Substitutions in a nanobody against a DjlA N-terminal domain protein

The target was the co-chaperone DjlA N-terminal domain-containing protein from Campylobacterota.

Target sequence: MEKKIKESVGTLLAHIIKVDHRDIEKEAPLFCKIMGQDFDCSPEEAKAFLYKIKDEEYDLDRHIEIINQALCDDKLSKFHLLEQLNHIIYSDDISEEDYKIFEDIKNKLFECDK

Starting nanobody, numbered sequentially along the chain: QVQLQESGGGLVQPGGSLRLSCAASGFTFSAYLMSWVRQAPGEGREWVSDITGFGNATLYADSVKGRFTIARDNVKNTLYLLMDSLKSDDTAVYYCARIPLGLFQFRVRYDHWGQGTQVTVSS

Predicted starting complex, target first:
Amino acid sequence: MEKKIKESVGTLLAHIIKVDHRDIEKEAPLFCKIMGQDFDCSPEEAKAFLYKIKDEEYDLDRHIEIINQALCDDKLSKFHLLEQLNHIIYSDDISEEDYKIFEDIKNKLFECDK
Amino acid sequence: QVQLQESGGGLVQPGGSLRLSCAASGFTFSAYLMSWVRQAPGEGREWVSDITGFGNATLYADSVKGRFTIARDNVKNTLYLLMDSLKSDDTAVYYCARIPLGLFQFRVRYDHWGQGTQVTVSS
Repeated sequence: MEKKIKESVGTLLAHIIKVDHRDIEKEAPLFCKIMGQDFDCSPEEAKAFLYKIKDEEYDLDRHIEIINQALCDDKLSKFHLLEQLNHIIYSDDISEEDYKIFEDIKNKLFECDK
Repeated sequence: QVQLQESGGGLVQPGGSLRLSCAASGFTFSAYLMSWVRQAPGEGREWVSDITGFGNATLYADSVKGRFTIARDNVKNTLYLLMDSLKSDDTAVYYCARIPLGLFQFRVRYDHWGQGTQVTVSS
């Protein structure tokens, strides 16, 4: 469970970095720090993951569902995840799409009963 | 060092309104989730509301939804709780609390507390 949710949390947080085409080398230290709050994460692992996500197609909604299922009745943990997403969003220039992405993720994350 | 100081409590009639404030210092206020927690006489502490560091998401206990509004002003380093339609059940000491960083917080939910401000709802 923790290992599977780690990949989904990592993908969710890295999504902003990918869609905004942010500089991975500049973002990797913050990404690693945030992932390290919850999981084991080395700087090398963080950078490798970000480069993987850059070139990969992934289903963000499936990753949100994995997180939602794992954290279904734990609103505080979901709220912490939103705060982690905020830290990444606000680490660089903010686009209008970033606000929409945040709201969409928030709404989906709190849809527990499917 | 880290300091949280609540104010704005008082005696109010049922149906009345109050605004609580919590002045924060000694840390980067905007970096932290913040919470209001209350404690009625002879009872345990009850979570009231949470707000994200940037103020763009909030959570409320079912008992206060639609009546209370949590807000923050990151320029003034101040957390607020706007309380409307107050009931006698809302009588409690209200605490401002800082939530530590991290997704999984199984042992410590709050790492710093204010001293509390008394809210009394009585006719």

Every structure and outcome here came from computational prediction, and none was confirmed by experiment.

The first candidate combined Ile51→Tyr and Leu59→Ile in CDR2, and against the starting design it likely lost on binding. Leu59 had rested against the target's Lys75, Phe79 and Phe110, while Ile51 had only grazed Phe79. The variant had no reliable pose, so I could not tell which substitution mattered.

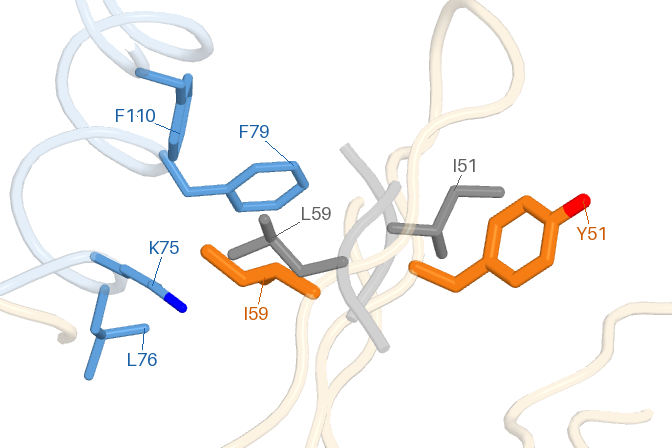
Leu59→Ile and Ile51→Tyr, with old side chains gray, new ones orange, and target Lys75, Leu76, Phe79 and Phe110 blue. Dashes in these pictures mark polar contacts in a single prediction; the text goes by what most predictions agree on, which may be fewer bonds.

Next to the start, still the current lead, the candidate with Leu59→Phe and Gln105→Phe was predicted to bind worse. Gln105, in CDR3, had no steady partner, so the bulkier ring at 59 was the more obvious suspect, though no dependable pose emerged to check this.

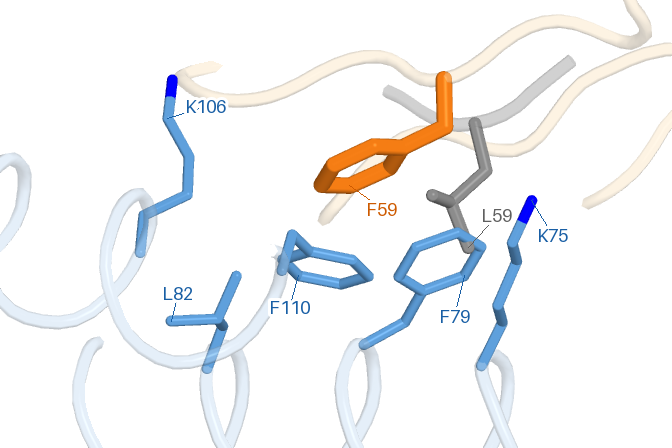
Leu59→Phe among target Lys75, Phe79, Leu82, Lys106 and Phe110.

The way I saw it, Tyr32→Trp with Ala57→Val was a predicted loss for binding. Tyr32 in CDR1 had made no lasting contact, whereas Ala57 in CDR2 had leaned on target Phe79. Valine may have crowded that spot, but the variant's placement was uncertain.

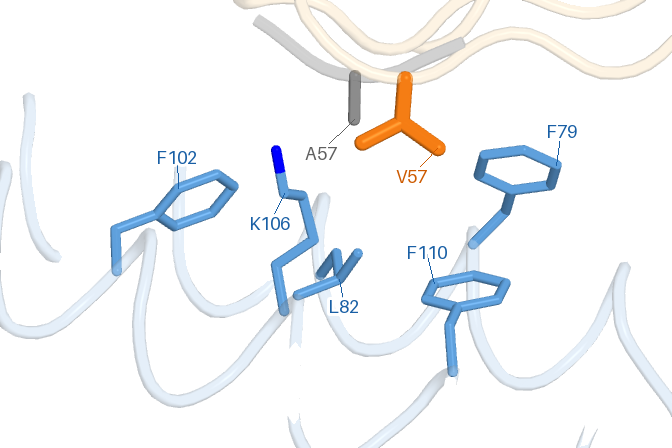
Ala57→Val near target Phe79, Leu82 and Phe102.

Against the current lead, Thr52→Ser with Gln105→Glu likely lost on binding. Thr52 in CDR2 had touched target Phe79, and serine lacks its methyl group, while glutamate added a charge. Without a trustworthy pose, either explanation remained possible.

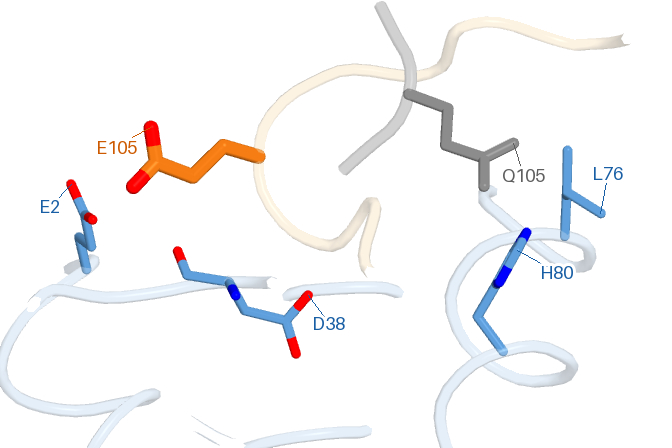
Gln105→Glu, overlaid on the earlier design's pose, with target Glu2, Asp38, Leu76 and His80.

Next to the current lead, the candidate with Leu33→Ala and Ile51→Val was predicted to bind better. Leu33 in CDR1 had pressed against target Phe79, His80 and Glu83. Alanine gave up His80 but added a backbone hydrogen bond to Glu83, while Val51 still only brushed Phe79. Elsewhere, the binder's Asn56 and Gly102 gained backbone hydrogen bonds to target Lys106 and Gln37, respectively. Perhaps the smaller side chain let the loops settle, although neither substitution was tested alone. Both were carried forward.

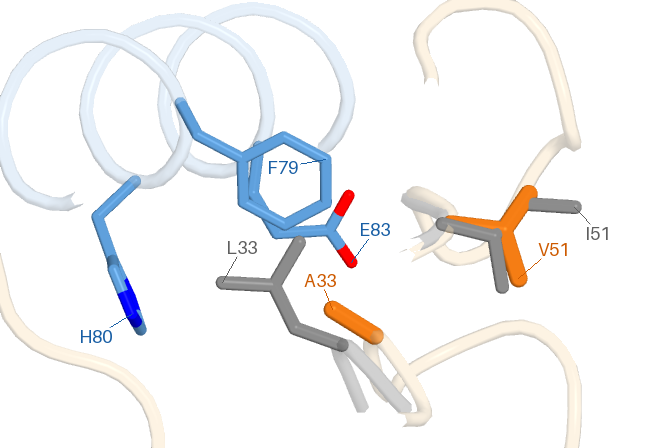
Leu33→Ala and Ile51→Val with target Phe79, His80 and Glu83.

As I read it, Leu59→Gln with Leu101→Asn was a loss for predicted binding. Glutamine kept target Phe79 but let go of Lys75 and Phe110. In CDR3, Leu101 had lain against target Gln37 and His87, which asparagine merely skimmed. Both polar replacements seemed to sacrifice leucine's packing.

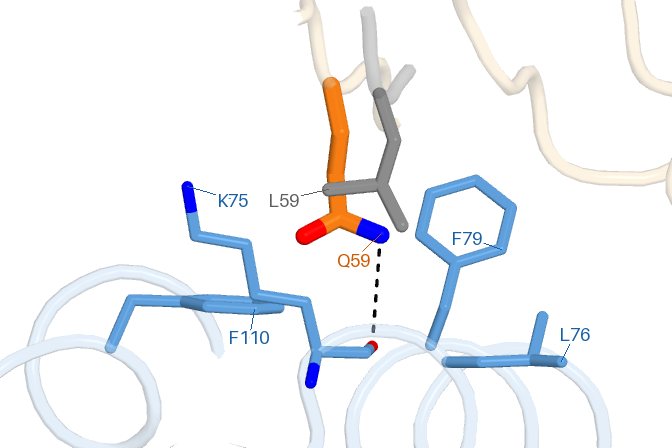
Leu59→Gln beside target Lys75, Leu76, Phe79 and Phe110.

Against the current lead, Pro100→Leu in CDR3 likely tied on binding. Proline had scarcely reached target His80, and leucine found no steady partner. The binder's Val108 replaced Arg109 against target Leu76, and Gly102 lost its hydrogen bond. Proline stayed.

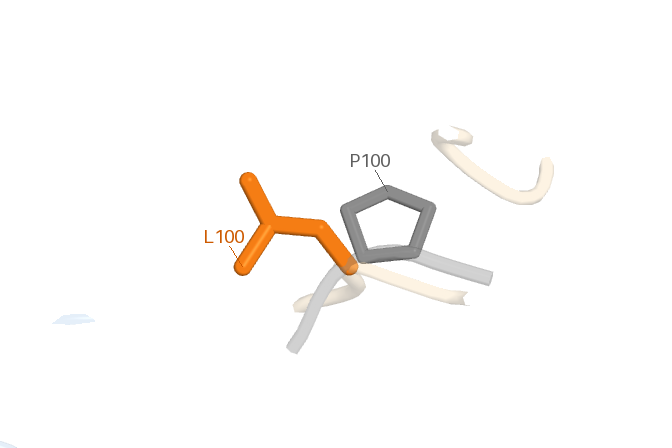
Pro100→Leu, with no target residue close enough to draw.

Next to the current lead, the Phe104→Pro candidate was modelled as binding better. This CDR3 phenylalanine had contacted target Asp38 and Phe39, with a backbone hydrogen bond to Asp38, which proline only grazed. The binder's Trp47 gained target Leu76, but Ile99 and Leu103 lost contacts, so the contacts did not readily explain the gain. Proline may have stiffened the loop, and it was kept.

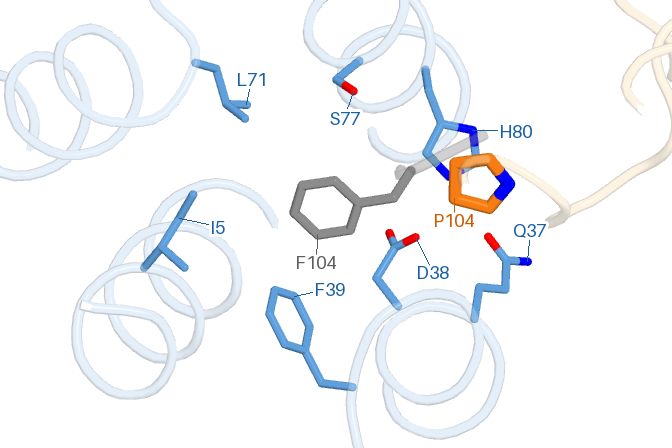
Phe104→Pro near target Gln37, Asp38, Phe39 and His80.

To my eye, Leu59→Phe with Pro104→Lys was a large predicted loss. The ring at 59 traded target Lys75 and Leu76 for Leu82 and Lys106, and the binder's Asn56 lost its bond to Lys106. Lys104 gained a backbone hydrogen bond with target Gln37 but lacked proline's rigidity. Either substitution could have been responsible.

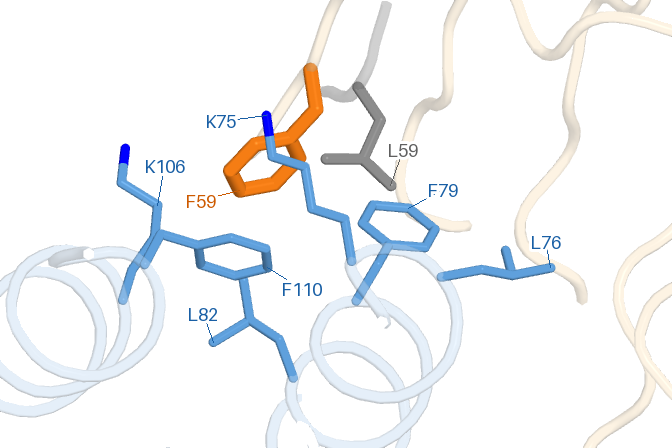
Leu59→Phe with target Lys75, Leu76, Phe79, Leu82, Lys106 and Phe110.

Against the current lead, Gly53→Asn in CDR2 likely lost heavily on binding. A backbone hydrogen bond to target Glu83 gave way to a hydrogen bond to Asn86, and the binder's Ala33 and Trp47 came off target Phe79 and Leu76. I inferred that the new bond was a poor exchange for that fit.

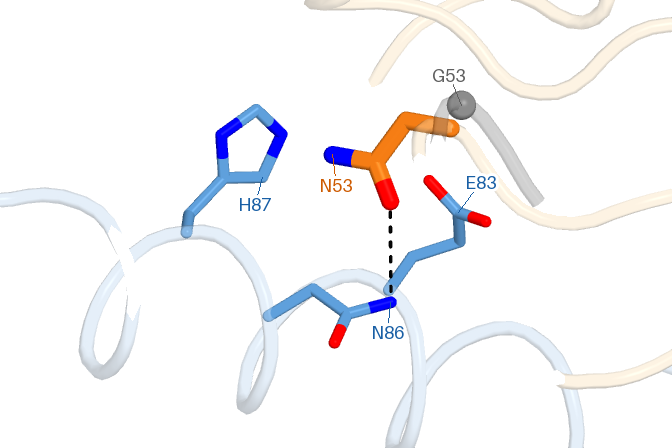
Gly53→Asn beside target Glu83, Asn86 and His87.

Next to the current lead, the Ala57→Gly candidate was expected to bind worse. Alanine had lightly touched target Phe79, Leu82 and Lys106. Glycine no longer reached Leu82, and the binder's Trp47 left target Leu76. The methyl group may have filled a small space or steadied CDR2.

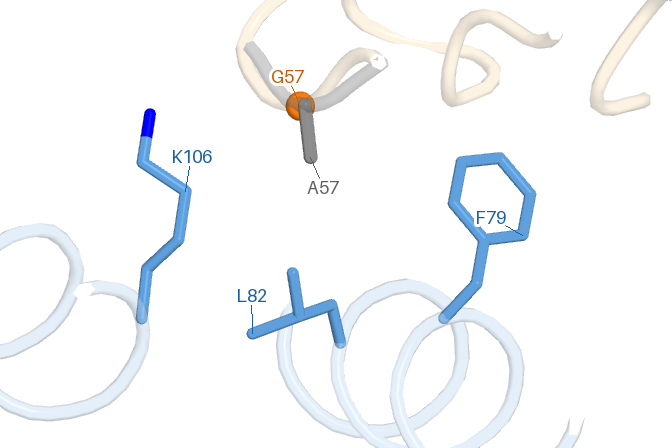
Ala57→Gly near target Phe79, Leu82 and Lys106.

The way I saw it, Asn56→Asp with Thr58→Val, both in CDR2, was a large loss for predicted binding. Asn56 had hydrogen-bonded to target Asn86, rested on Phe102 and made a backbone bond to Lys106, whereas Thr58 had hardly met Phe79. No reliable pose emerged, but burying a charge at 56 could have been costly.

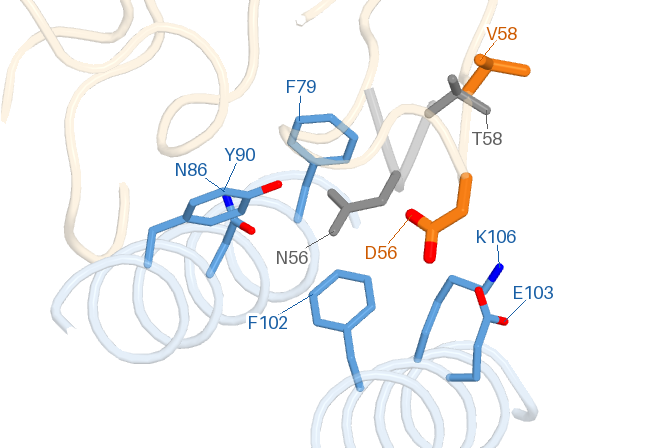
Asn56→Asp and Thr58→Val with target Phe79, Asn86, Phe102, Glu103 and Lys106.

Against the current lead, Leu59→Gly with Gly102→Lys likely lost on binding by a wide margin. Glycine removed the side chain that had spanned target Lys75, Leu76, Phe79 and Phe110. Lysine added bulk and charge where CDR3 had skimmed target Gln37 and His80. Both were plausible causes, but the variant could not be placed with confidence.

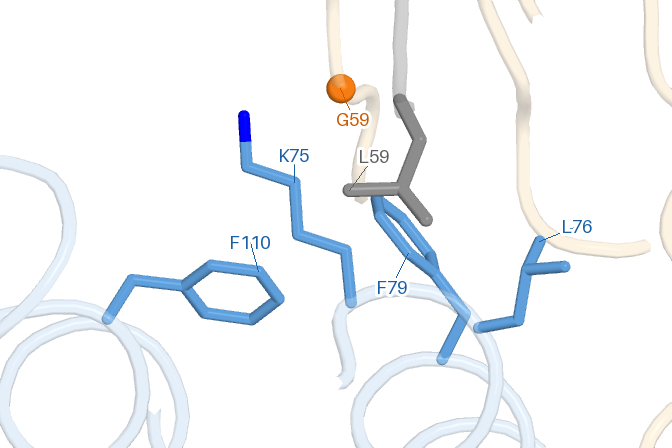
Leu59→Gly beside target Lys75, Leu76, Phe79 and Phe110.

Next to the current lead, the candidate with Leu103→Thr and Arg109→Tyr in CDR3 was predicted to bind worse. Leu103 had only brushed target His80, and threonine gained a backbone hydrogen bond to Asp38. However, tyrosine lost arginine's contact with target Leu76, and the binder's Asn56 lost its bond to target Lys106, which may have outweighed the gains.

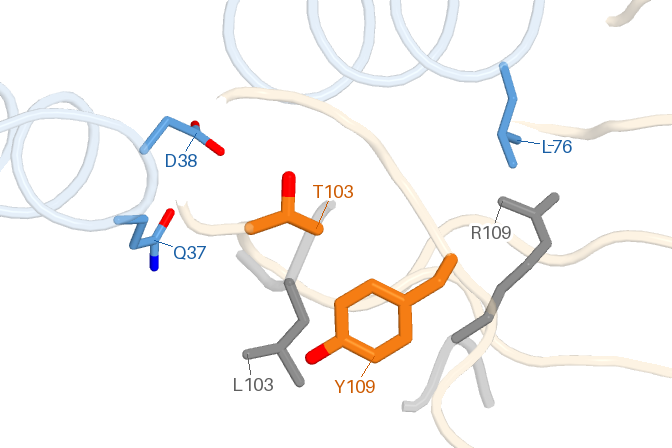
Leu103→Thr and Arg109→Tyr with target Gln37, Asp38 and Leu76.

As I read it, Phe54→Lys in CDR2 was a predicted gain for binding. Both side chains lay against target Asn86 and Tyr90, so the contacts left the difference unexplained. Lysine's long carbon chain may have preserved the packing while its charged tip faced water. This became the current lead.

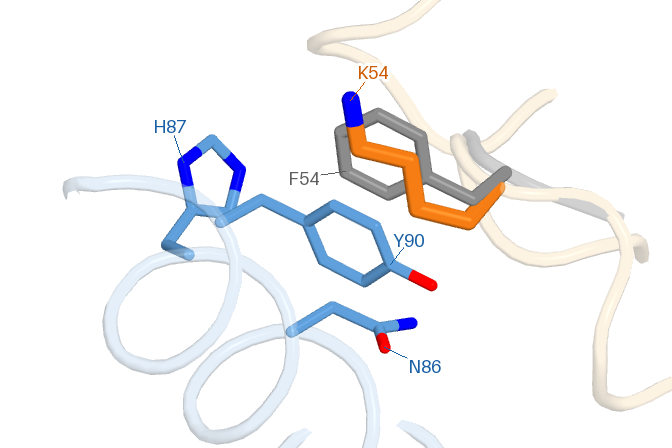
Phe54→Lys near target Asn86, His87 and Tyr90.

Against that lead, Lys54→Thr likely lost a great deal of binding. Threonine kept target Tyr90 but not Asn86, and the binder's Ala33 lost its backbone bond to target Glu83. A short, branched side chain apparently could not cover what lysine and phenylalanine had.

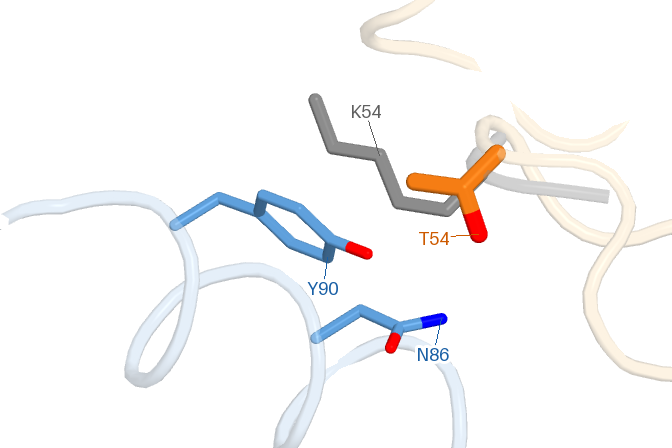
Lys54→Thr beside target Asn86 and Tyr90.

Next to the current lead, the candidate with Gly53→Ser and Val108→Arg was computed to bind better. Unlike asparagine, serine kept the backbone hydrogen bond to target Glu83, and its hydroxyl bonded there too. In CDR3, arginine reached target Leu76, where valine had lacked a steady partner. Either gain could have offset the contacts that the binder's Ala31, Ala33 and Leu101 lost at target Glu83 and His87. Both substitutions were kept.

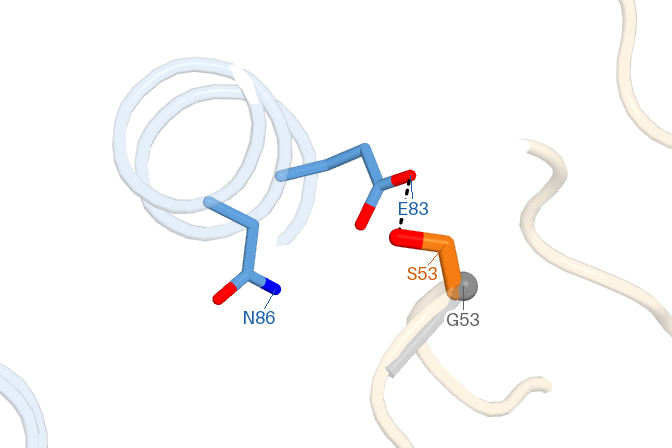
Gly53→Ser with target Glu83 and Asn86.

To my eye, Lys54→Phe with Gln105→Tyr was a predicted loss. Position 54 still met target Asn86 and Tyr90, tyrosine lay on target His80 as glutamine had, and the binder's Phe106 gained target Ser77. The contacts offered no explanation, though the result agreed with the earlier preference for Lys54.

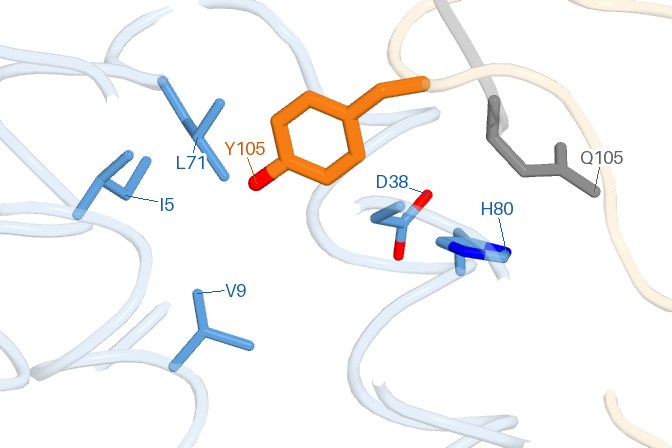
Gln105→Tyr, with the old binder overlaid on the new pose, near target Ile5, Val9, Asp38, Leu71 and His80.

The best design therefore carried Leu33→Ala, Ile51→Val, Gly53→Ser, Phe54→Lys, Phe104→Pro and Val108→Arg. Its interface was modelled with confidence, and it was predicted to bind far better than the start.

Final sequence: QVQLQESGGGLVQPGGSLRLSCAASGFTFSAYAMSWVRQAPGEGREWVSDVTSKGNATLYADSVKGRFTIARDNVKNTLYLLMDSLKSDDTAVYYCARIPLGLPQFRRRYDHWGQGTQVTVSS

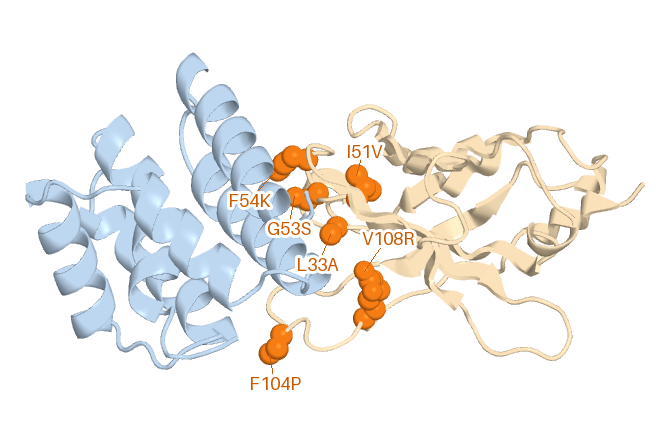
The final complex, with the target pale blue, the binder pale orange and side chains that differ from the start as orange spheres.

The predictions favored a binder that gathered Ala33, Asp50, Thr52 and Leu59 around Phe79 on the target's helical face. Leucine at 59 also reached target Lys75 and Phe110, and every candidate replacing it fared worse, though always alongside another substitution. In CDR2, they favored a small residue at 53 that preserved the bond to target Glu83, a long lysine at 54 across target Asn86 and Tyr90, a neutral asparagine at 56 and alanine at 57. In CDR3, they favored proline at 104, with Gln105 and Arg108 meeting target His80 and Leu76.

The clearest things to avoid, each tested alone, were asparagine at 53, threonine at 54 and glycine at 57. Paired substitutions also argued against aspartate at 56 and against an aromatic, polar or missing side chain at 59.